Mutations in a minibinder against an HTH deoR-type domain-containing protein

The starting design was a 67-residue minibinder whose two helices, joined by a loop, lay against a largely helical face of an HTH deoR-type domain-containing protein from the Parcubacteria group. No design was made or assayed; all structures and binding effects were predicted.

Target sequence: MGGKELVELTNKVYKQTLLFPKKEPLRYKIRETADEILKNVVEWESLNKKDLLFEIEKNLQIIKAFFNVVKWQNWVSYFDILRIELEYDKVRDYYKEQAIEKKPAFAKATAGRKKKVVKKPLNLRKKKILDILKQREKVQVGDIKEIMGRVSKRTIRRDFDDLLKQNLVERLGQSNSTYYVLTNTRTEV

Starting binder: MSRRERRRREEEEEFREVAKEFERLYEEFKKLLKNRSDDERREYLELFEEFMKNQIREEEEEFRRDQ

The predicted pose of the binder on its target:
């Protein structure tokens, strides 16, 4: 669960709040809170500061309280609001887990053992990315784009996010340089 | 002076307000992303641009519905 998925969730919030009565103040309060959650998550991805985790939790509680008000107003579909609330509950669960685990400061050298690794079948594109990583130790998204050509950088970044979730790759670096490497657990060699 | 002109002016004001809000949010995002790689910045900004396009389209539909 990361900032890119939050952009999409924030878009859903804007779409639903547009259906509120004309000039309803809660439309703007909810949008502002959603924007703050998104900004906090994006900043946390860069800085990994504990203060940001507290801000994320605080704003998630606020937006949930707003959704509880909205559910009873008949302005929008009750089920559409529940679906958005459920997505924010997943965000809350994820970041509460990060706060409890004290997200390792050295993710590059951590044990790398994520609980509940989901082993979904890899599509052909992700298998190609892993094959490239076997040959090159580390890569950036641009390296994969140059090799694979017909795949957008957005798709490649999404593939790396999936591989991270499956604990098949690790992300190194911060700020202006992000690299991906194979997770060093059980090499065939 | 016509009703048609008043409706057009109201629509333009609403779109201007939406565009101003997105411009402000866009600038905040650029600040948050300044230490990211160029590739990551581009990806986030592309997602944000799609978000803006969707919202403008939805605002146009909402305005029509409010008629």
């Amino acid at each position: 669960m990361g900032g890119k998925e939050l952009v999409e969730l924030t878009n859903k919030v804007y779409k639903q709040t547009l259906l509120f009565p004309k000039k309803e103040p809660l439309r703007y309060k909810i949008r502002e809170t959603a924007d703050e959650i998104l900004k906090n998550v994006v900043e946390w991805e860069s800085l990994n500061k504990k203060d940001l985790l507290f801000e994320i939790e605080k704003n998630l509680q606020i937006i949930k309280a707003f959704f509880n008000v909205v559910k009873w107003q008949n302005w929008v579909s009750y089920f559409d609001i529940l679906r958005i609330e459920l997505e924010y509950d997943k965000v809350r669960d994820y970041y509460k887990e990060q706060a409890i685990e004290k997200k390792p400061a050295f993710a590059k050298a951590t044990a790398g053992r994520k609980k509940k690794v989901v082993k979904k079948p890899l599509n052909l594109r992700k298998k190609k990315i892993l094959d490239i990583l076997k040959q090159r130790e580390k890569v950036q998204v641009g390296d994969i784009k140059e090799i694979m050509g017909r795949v957008s950088k957005r798709t490649i970044r999404r593939d790396f996010d999936d591989l991270l979730k499956q604990n098949l790759v690790e992300r190194l670096g911060q700020s202006n340089s992000t690299y991906y490497v194979l997770t060093n657990t059980r090499t065939e060699v | 002076m016509s009703r048609r002109e008043r409706r057009r002016r109201e629509e333009e004001e609403e779109f201007r307000e939406v565009a101003k809000e997105f411009e402000r949010l866009y600038e905040e995002f650029k600040k948050l992303l300044k230490n990211r790689s160029d590739d990551e910045r581009r990806e986030y900004l592309e997602l944000f641009e799609e978000f803006m396009k969707n919202q403008i389209r939805e605002e146009e539909e909402e305005f029509r519905r409010d008629q």

On the binder's first helix, Phe22, Leu25, Phe29 and Leu32 together covered target Tyr14, Asp35, Leu38, Lys39 and Glu43. Loop residue Arg36 reached target Val42, Glu45 and Ser46. The second helix ran along the target from Gly3 to Lys22, combining nonpolar packing with salt bridges to lysines. Each candidate was built on, and compared with, the best design so far, termed the template.

(1) Modeling suggested that, upon E21W and D39E, the binder gained affinity. Binder Glu21 had sat near the like-charged target Asp35, whereas Trp21 rested against target Tyr28 and Glu32 and hydrogen-bonded to Tyr14. Trading repulsion for packing probably explained the gain, since binder position 39 made no stable contact in either form. Both mutations were kept.

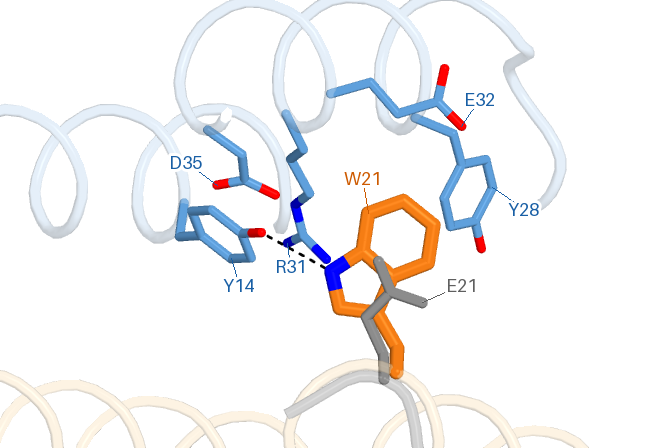
E21W is shown with target Tyr14, Tyr28, Glu32 and Asp35 (old side chain gray, new orange, target residues blue). Only one of the repeated predictions is pictured each time, with dashes for its possible hydrogen bonds; the text counts only contacts that most of the models share.

(2) Under L32I, R36Y, F51M and Q55V, predicted affinity moved downward. In the binder's loop, Tyr36 preserved the hydrogen bond to the target Val42 backbone, but replaced the salt bridge to Glu45 with a hydrogen bond. Ile32 added contact with target Val42, Met51 exchanged Tyr14 for Val7, and Val55 stayed on Tyr14. The lost charge pair or aromatic packing may have mattered, though neither was isolated. The template was retained.

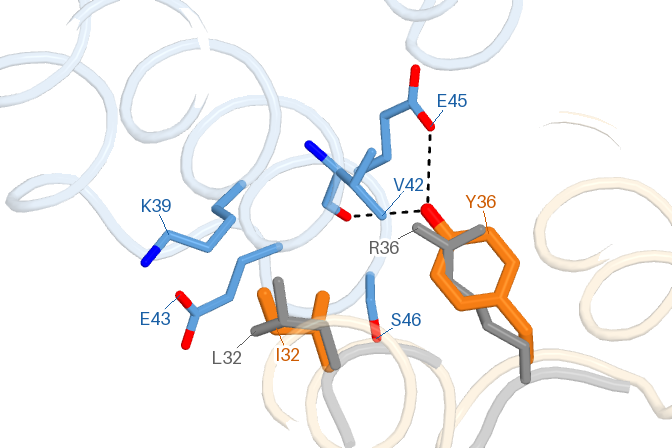
R36Y and L32I are shown with target Lys39, Val42, Glu45 and Ser46.

(3) As a variant of the template, F48L with F51M was a weaker predicted binder. Leu48 lost a marginal contact with target Val7, while Met51 still met Thr10, Asn11 and Tyr14. Further along, binder Gln55, Glu58 and Glu59 lost contacts, suggesting that removing both rings altered how the second helix sat in this template. Neither mutation was kept.

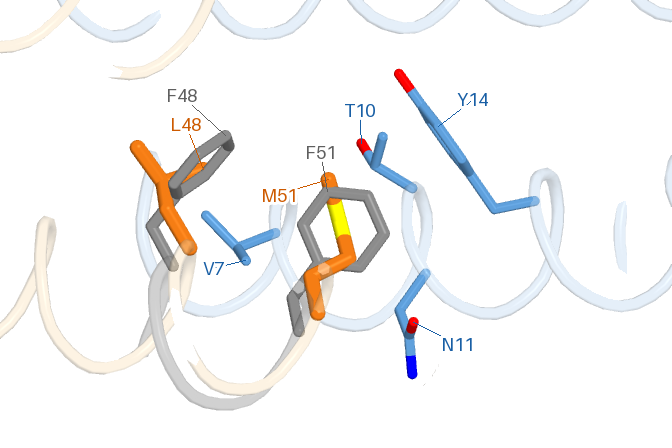
F51M and F48L are shown with target Val7, Thr10, Asn11 and Tyr14.

(4) When the binder took on E28Y and L47Q, its predicted engagement was severely impaired. Binder Glu28 had formed a salt bridge with target Lys39, and Leu47 had lain against Lys4. The candidate could not be placed reliably, so the loss of that charge and nonpolar surface was only a plausible cause. It was discarded.

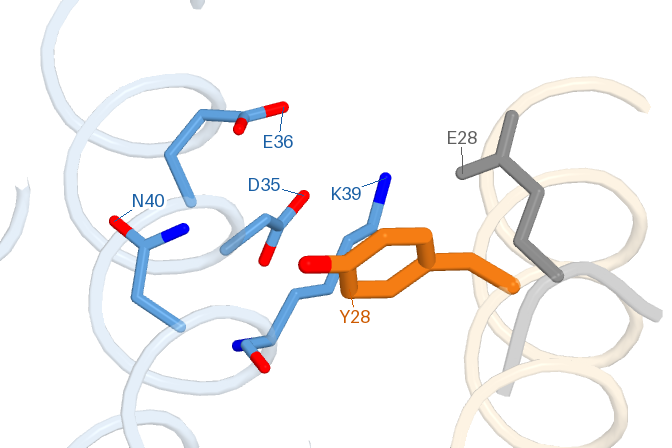
E28Y is overlaid on the template's pose beside target Asp35, Glu36, Lys39 and Asn40.

(5) For binding to the target, V18E with E62I was predicted to be beneficial. Binder Val18 had lacked a stable partner, but Glu18 paired with target Arg31, which gave up its salt bridge to binder Glu59. Ile62 settled against target Leu18, a nonpolar side chain that Glu62 had only grazed. Either change could have helped, and both entered the template.

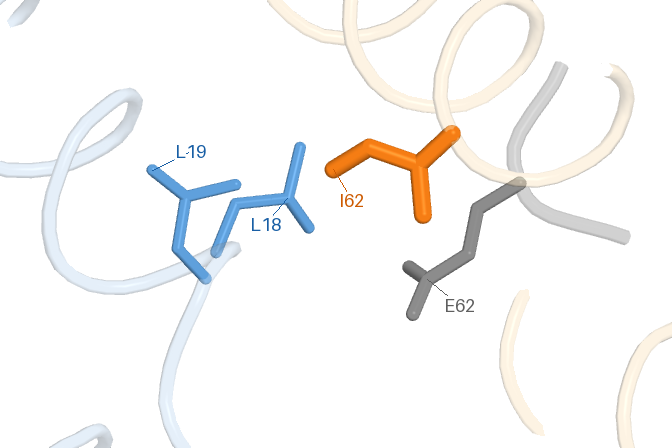
E62I is shown with target Leu18 and Leu19.

(6) Modeling suggested that, upon E28K and E58Q, the binder lost much of its affinity. No dependable binding geometry emerged. In the template, Glu28 paired with target Lys39 and Glu58 lay against Lys15, so reversing one charge and removing the other presumably suited these lysines poorly. The template stood.

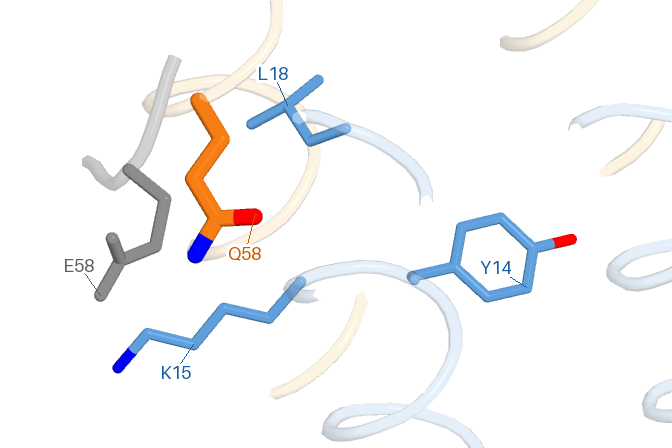
E58Q is shown with target Tyr14, Lys15 and Leu18.

(7) Under E11Q, L32I, E40I and E43Q, computed affinity fell sharply. Binder Glu43 had formed a salt bridge with target Lys4, Leu32 had touched target Lys39 and Glu43, and Glu11 had brushed Lys22. Removing Glu40 from beside target Glu45 might have eased repulsion, but any benefit was outweighed. The candidate's placement was too uncertain to single out a cause, and it was dropped.

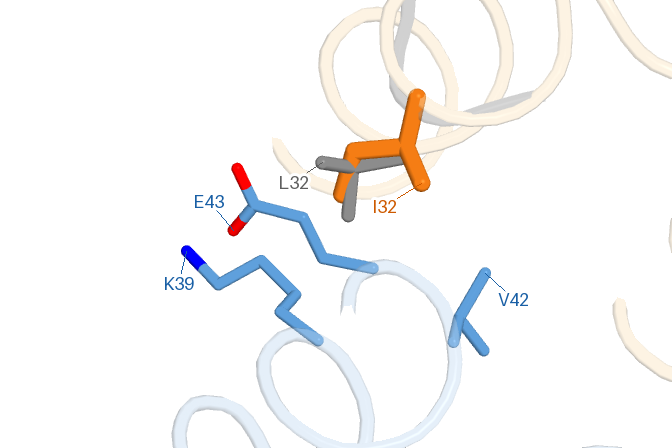
L32I is overlaid on the template's pose beside target Lys39, Val42 and Glu43.

(8) As a variant of the template, F29M with N54D was a stronger predicted binder. Asn54 had scarcely reached target Asn11; Asp54 hydrogen-bonded to it and formed a salt bridge with Lys15. The flexible Met29 kept the contacts with target Leu38 and Val42 and added Lys39. These gains apparently outweighed the contacts with target Tyr14 lost by binder Trp21 and Phe22. Both mutations were carried forward.

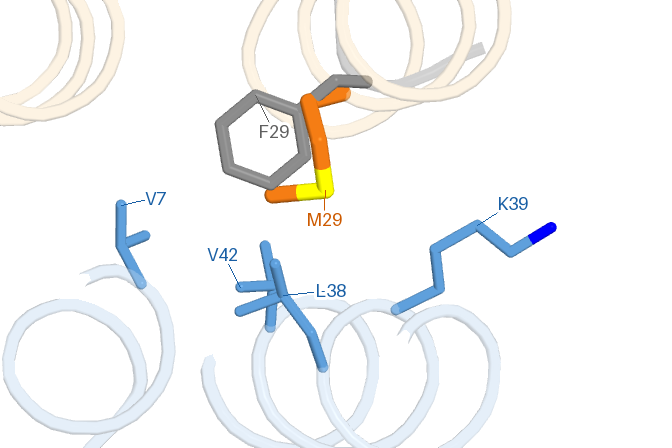
F29M is shown with target Val7, Leu38, Lys39 and Val42.

(9) With E40R and F51S, the binder's engagement was expected to be greatly impaired. Arginine removed a like charge near target Glu45, but serine was probably too small and polar to replace Phe51 against target Thr10, Asn11 and Tyr14. No credible complex was obtained to check this, and the template was unchanged.

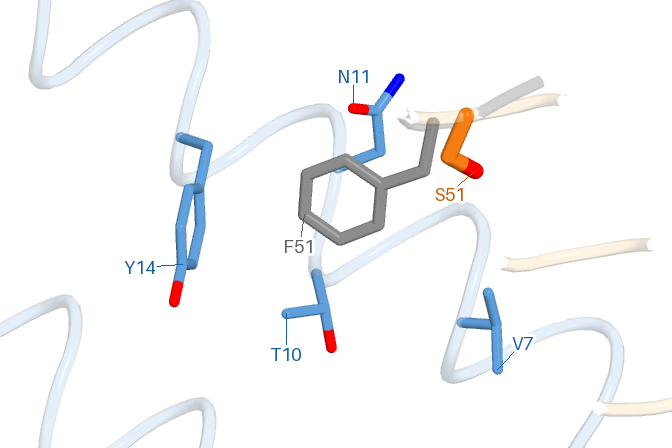
F51S is shown with target Val7, Thr10, Asn11 and Tyr14.

(10) For predicted binding, R36M with F51Y was very harmful. A methionine side chain could not reproduce the polar bonds from binder Arg36 to target Val42, Glu45 and Ser46, and tyrosine added a hydroxyl that may have fitted poorly against target Thr10, Asn11 and Tyr14. Both explanations were tentative, because the binding mode was unresolved. The candidate was rejected.

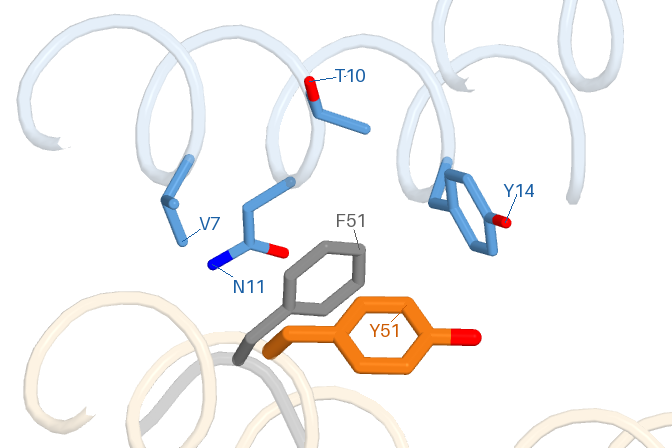
F51Y is overlaid on the template's pose beside target Val7, Thr10, Asn11 and Tyr14.

(11) Modeling suggested that, upon E18P, F48Y and I62V, affinity dropped steeply. Binder Pro18 gave up salt bridges to target Arg27 and Arg31, and proline also tends to disrupt helices. Tyr48 lost target Leu38 and only skimmed Val7, while the shorter Val62 kept target Leu18 but lost Leu19. All three could have contributed, and none was kept.

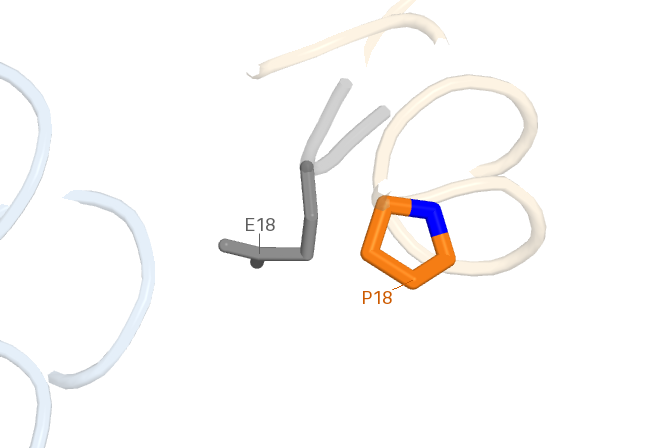
E18P is shown with the earlier binder laid onto the new pose and no target residue within drawing range.

(12) Under R36H, F48L, F51M and E59V, predicted affinity moved upward. His36 kept the backbone hydrogen bond to target Val42 and packed against that residue, despite losing the Glu45 salt bridge. Leu48 retained target Val7 but not Leu38, Met51 kept the partners of Phe51, and Val59 offered target Leu18 a nonpolar neighbor. Because F48L with F51M had been unfavorable in candidate 3, the gain probably depended on His36, Val59 or the intervening template changes. All four were adopted.

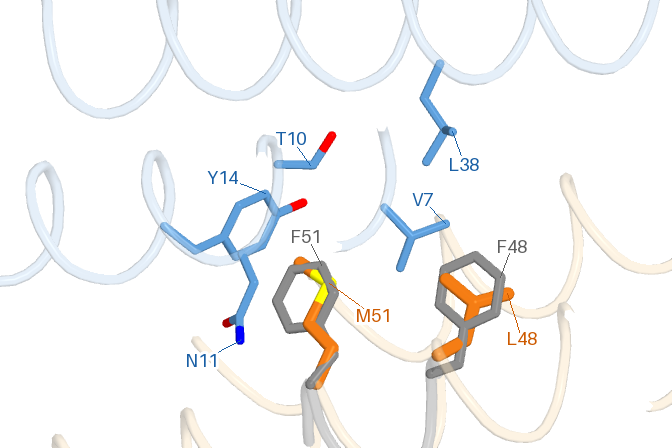
F51M and F48L are shown with target Val7, Thr10, Asn11, Tyr14 and Leu38.

(13) The variant carrying W21Q, M29W and Y44W was a far weaker predicted binder than the template. Gln21 still reached target Tyr28 and Arg31 but lost Tyr14 and Glu32. Trp44 lacked the hydrogen bonds that Tyr44 had made to target Glu45 and the backbone of Gly3 and Lys4. Trp29 added contact with target Lys39, but the extra bulk apparently did not compensate. The candidate was set aside.

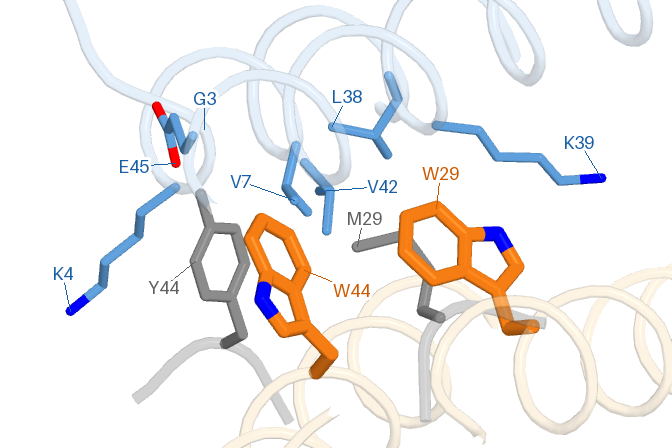
Y44W and M29W are shown with target Gly3, Lys4, Leu38, Lys39, Val42 and Glu45.

(14) When the binder took on E14Q, L32V and Q55V, its modeled engagement was enhanced. Gln14 replaced a salt bridge to target Arg27 with hydrogen bonds to Lys22 and Arg27. Val32 added target Val42, while Val55 gave up Asn11 and Lys15 but remained on Tyr14. Compact nonpolar side chains may have fitted better, although these mixed changes did not clearly explain the gain. This candidate became the template.

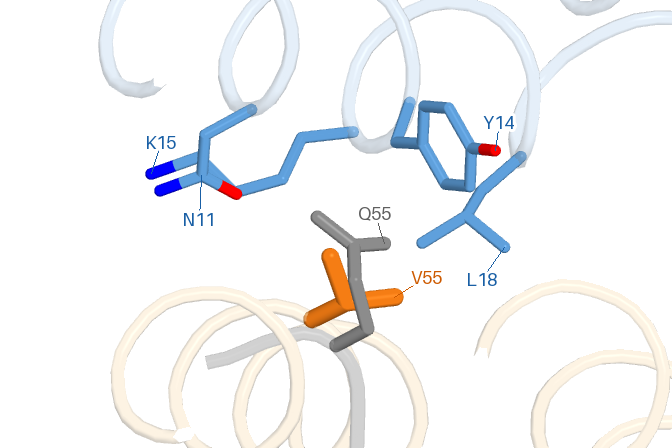
Q55V is shown with target Asn11, Tyr14, Lys15 and Leu18.

(15) For predicted binding, E27R with E50A was essentially inconsequential. Neither binder position engaged the target consistently before or after mutation, which probably explained why the charge changes were tolerated. The template was retained.

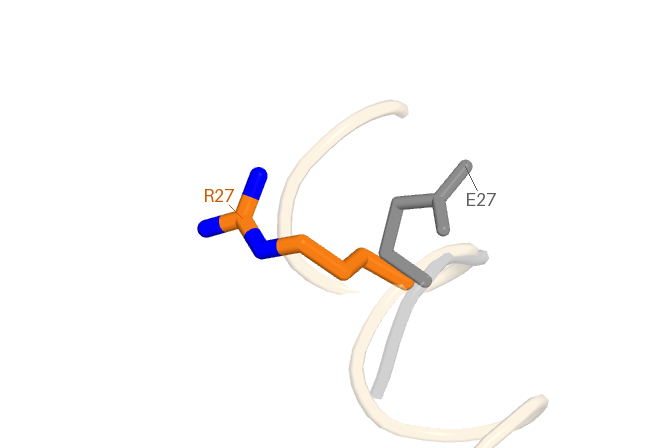
E27R is shown with no target residue close enough to draw.

(16) Modeling suggested that, upon Y26K, E60V and R65A, the binder roughly retained its affinity. None of these positions had a lasting target contact in either form, and the loss of packing between binder Val32 and target Lys39 had little apparent cost. The mutations were not adopted.

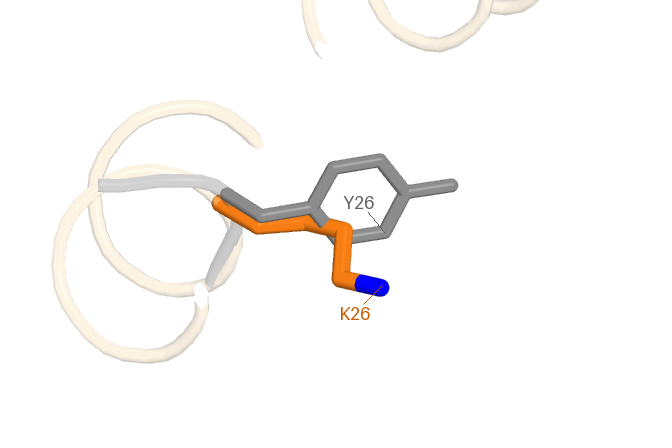
Y26K is shown without target residues, none being near enough.

(17) Under R8E, K20R and E50A, computed affinity hardly moved. Old and new side chains alike lacked stable target partners, consistent with positions outside the interface. The template again stood.

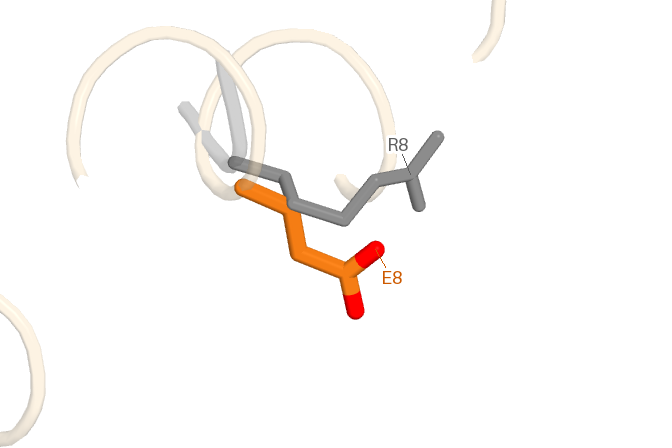
R8E is shown with no target residue within drawing range.

Candidate 14 was the best design overall, with a confidently modeled interface and far better predicted binding than the start. It carried E14Q, V18E, E21W, F29M, L32V, R36H, D39E, F48L, F51M, N54D, Q55V, E59V and E62I.

Final binder: MSRRERRRREEEEQFREEAKWFERLYEEMKKVLKNHSDEERREYLELLEEMMKDVIREVEEIFRRDQ

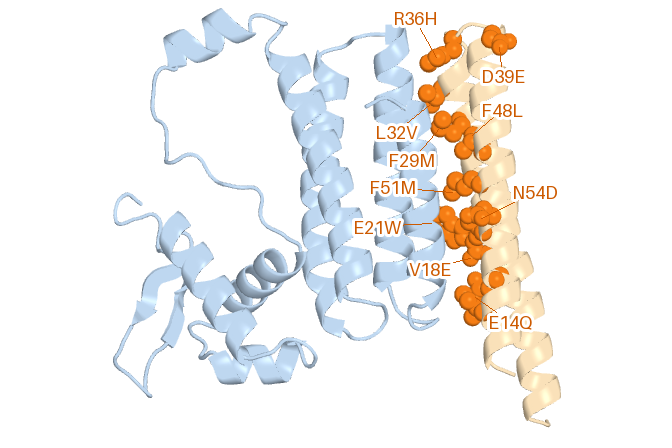
The final complex is shown with the target pale blue, the binder pale orange and side chains differing from the start as orange spheres.

Taken together, the predictions favored nonpolar packing along both binder helices. On the first, this meant a large aromatic at position 21 against target Tyr14 and Tyr28, with Met29 and Val32 around target Lys39 and Val42. On the second, it meant Leu48, Met51 and Val55 along target Val7 to Tyr14, and branched hydrophobic residues at 59 and 62 on target Leu18. The favored designs also placed acids at binder positions 17, 18, 28, 43 and 54, opposite target Arg27, Arg31, Lys39, Lys4 and Lys15, respectively. Near target Val42 and Glu45, they used side chains able both to pack and to hydrogen-bond, namely His36 and Tyr44.

The predictions disfavored candidates that removed acids facing target lysines at the interface, notably Glu28, put proline at binder position 18 or serine or tyrosine at 51, or replaced Trp21 and Tyr44. Because mutations were always combined, these preferences remained inferences, and some, such as Leu48 with Met51, were favored only in a suitable surrounding sequence.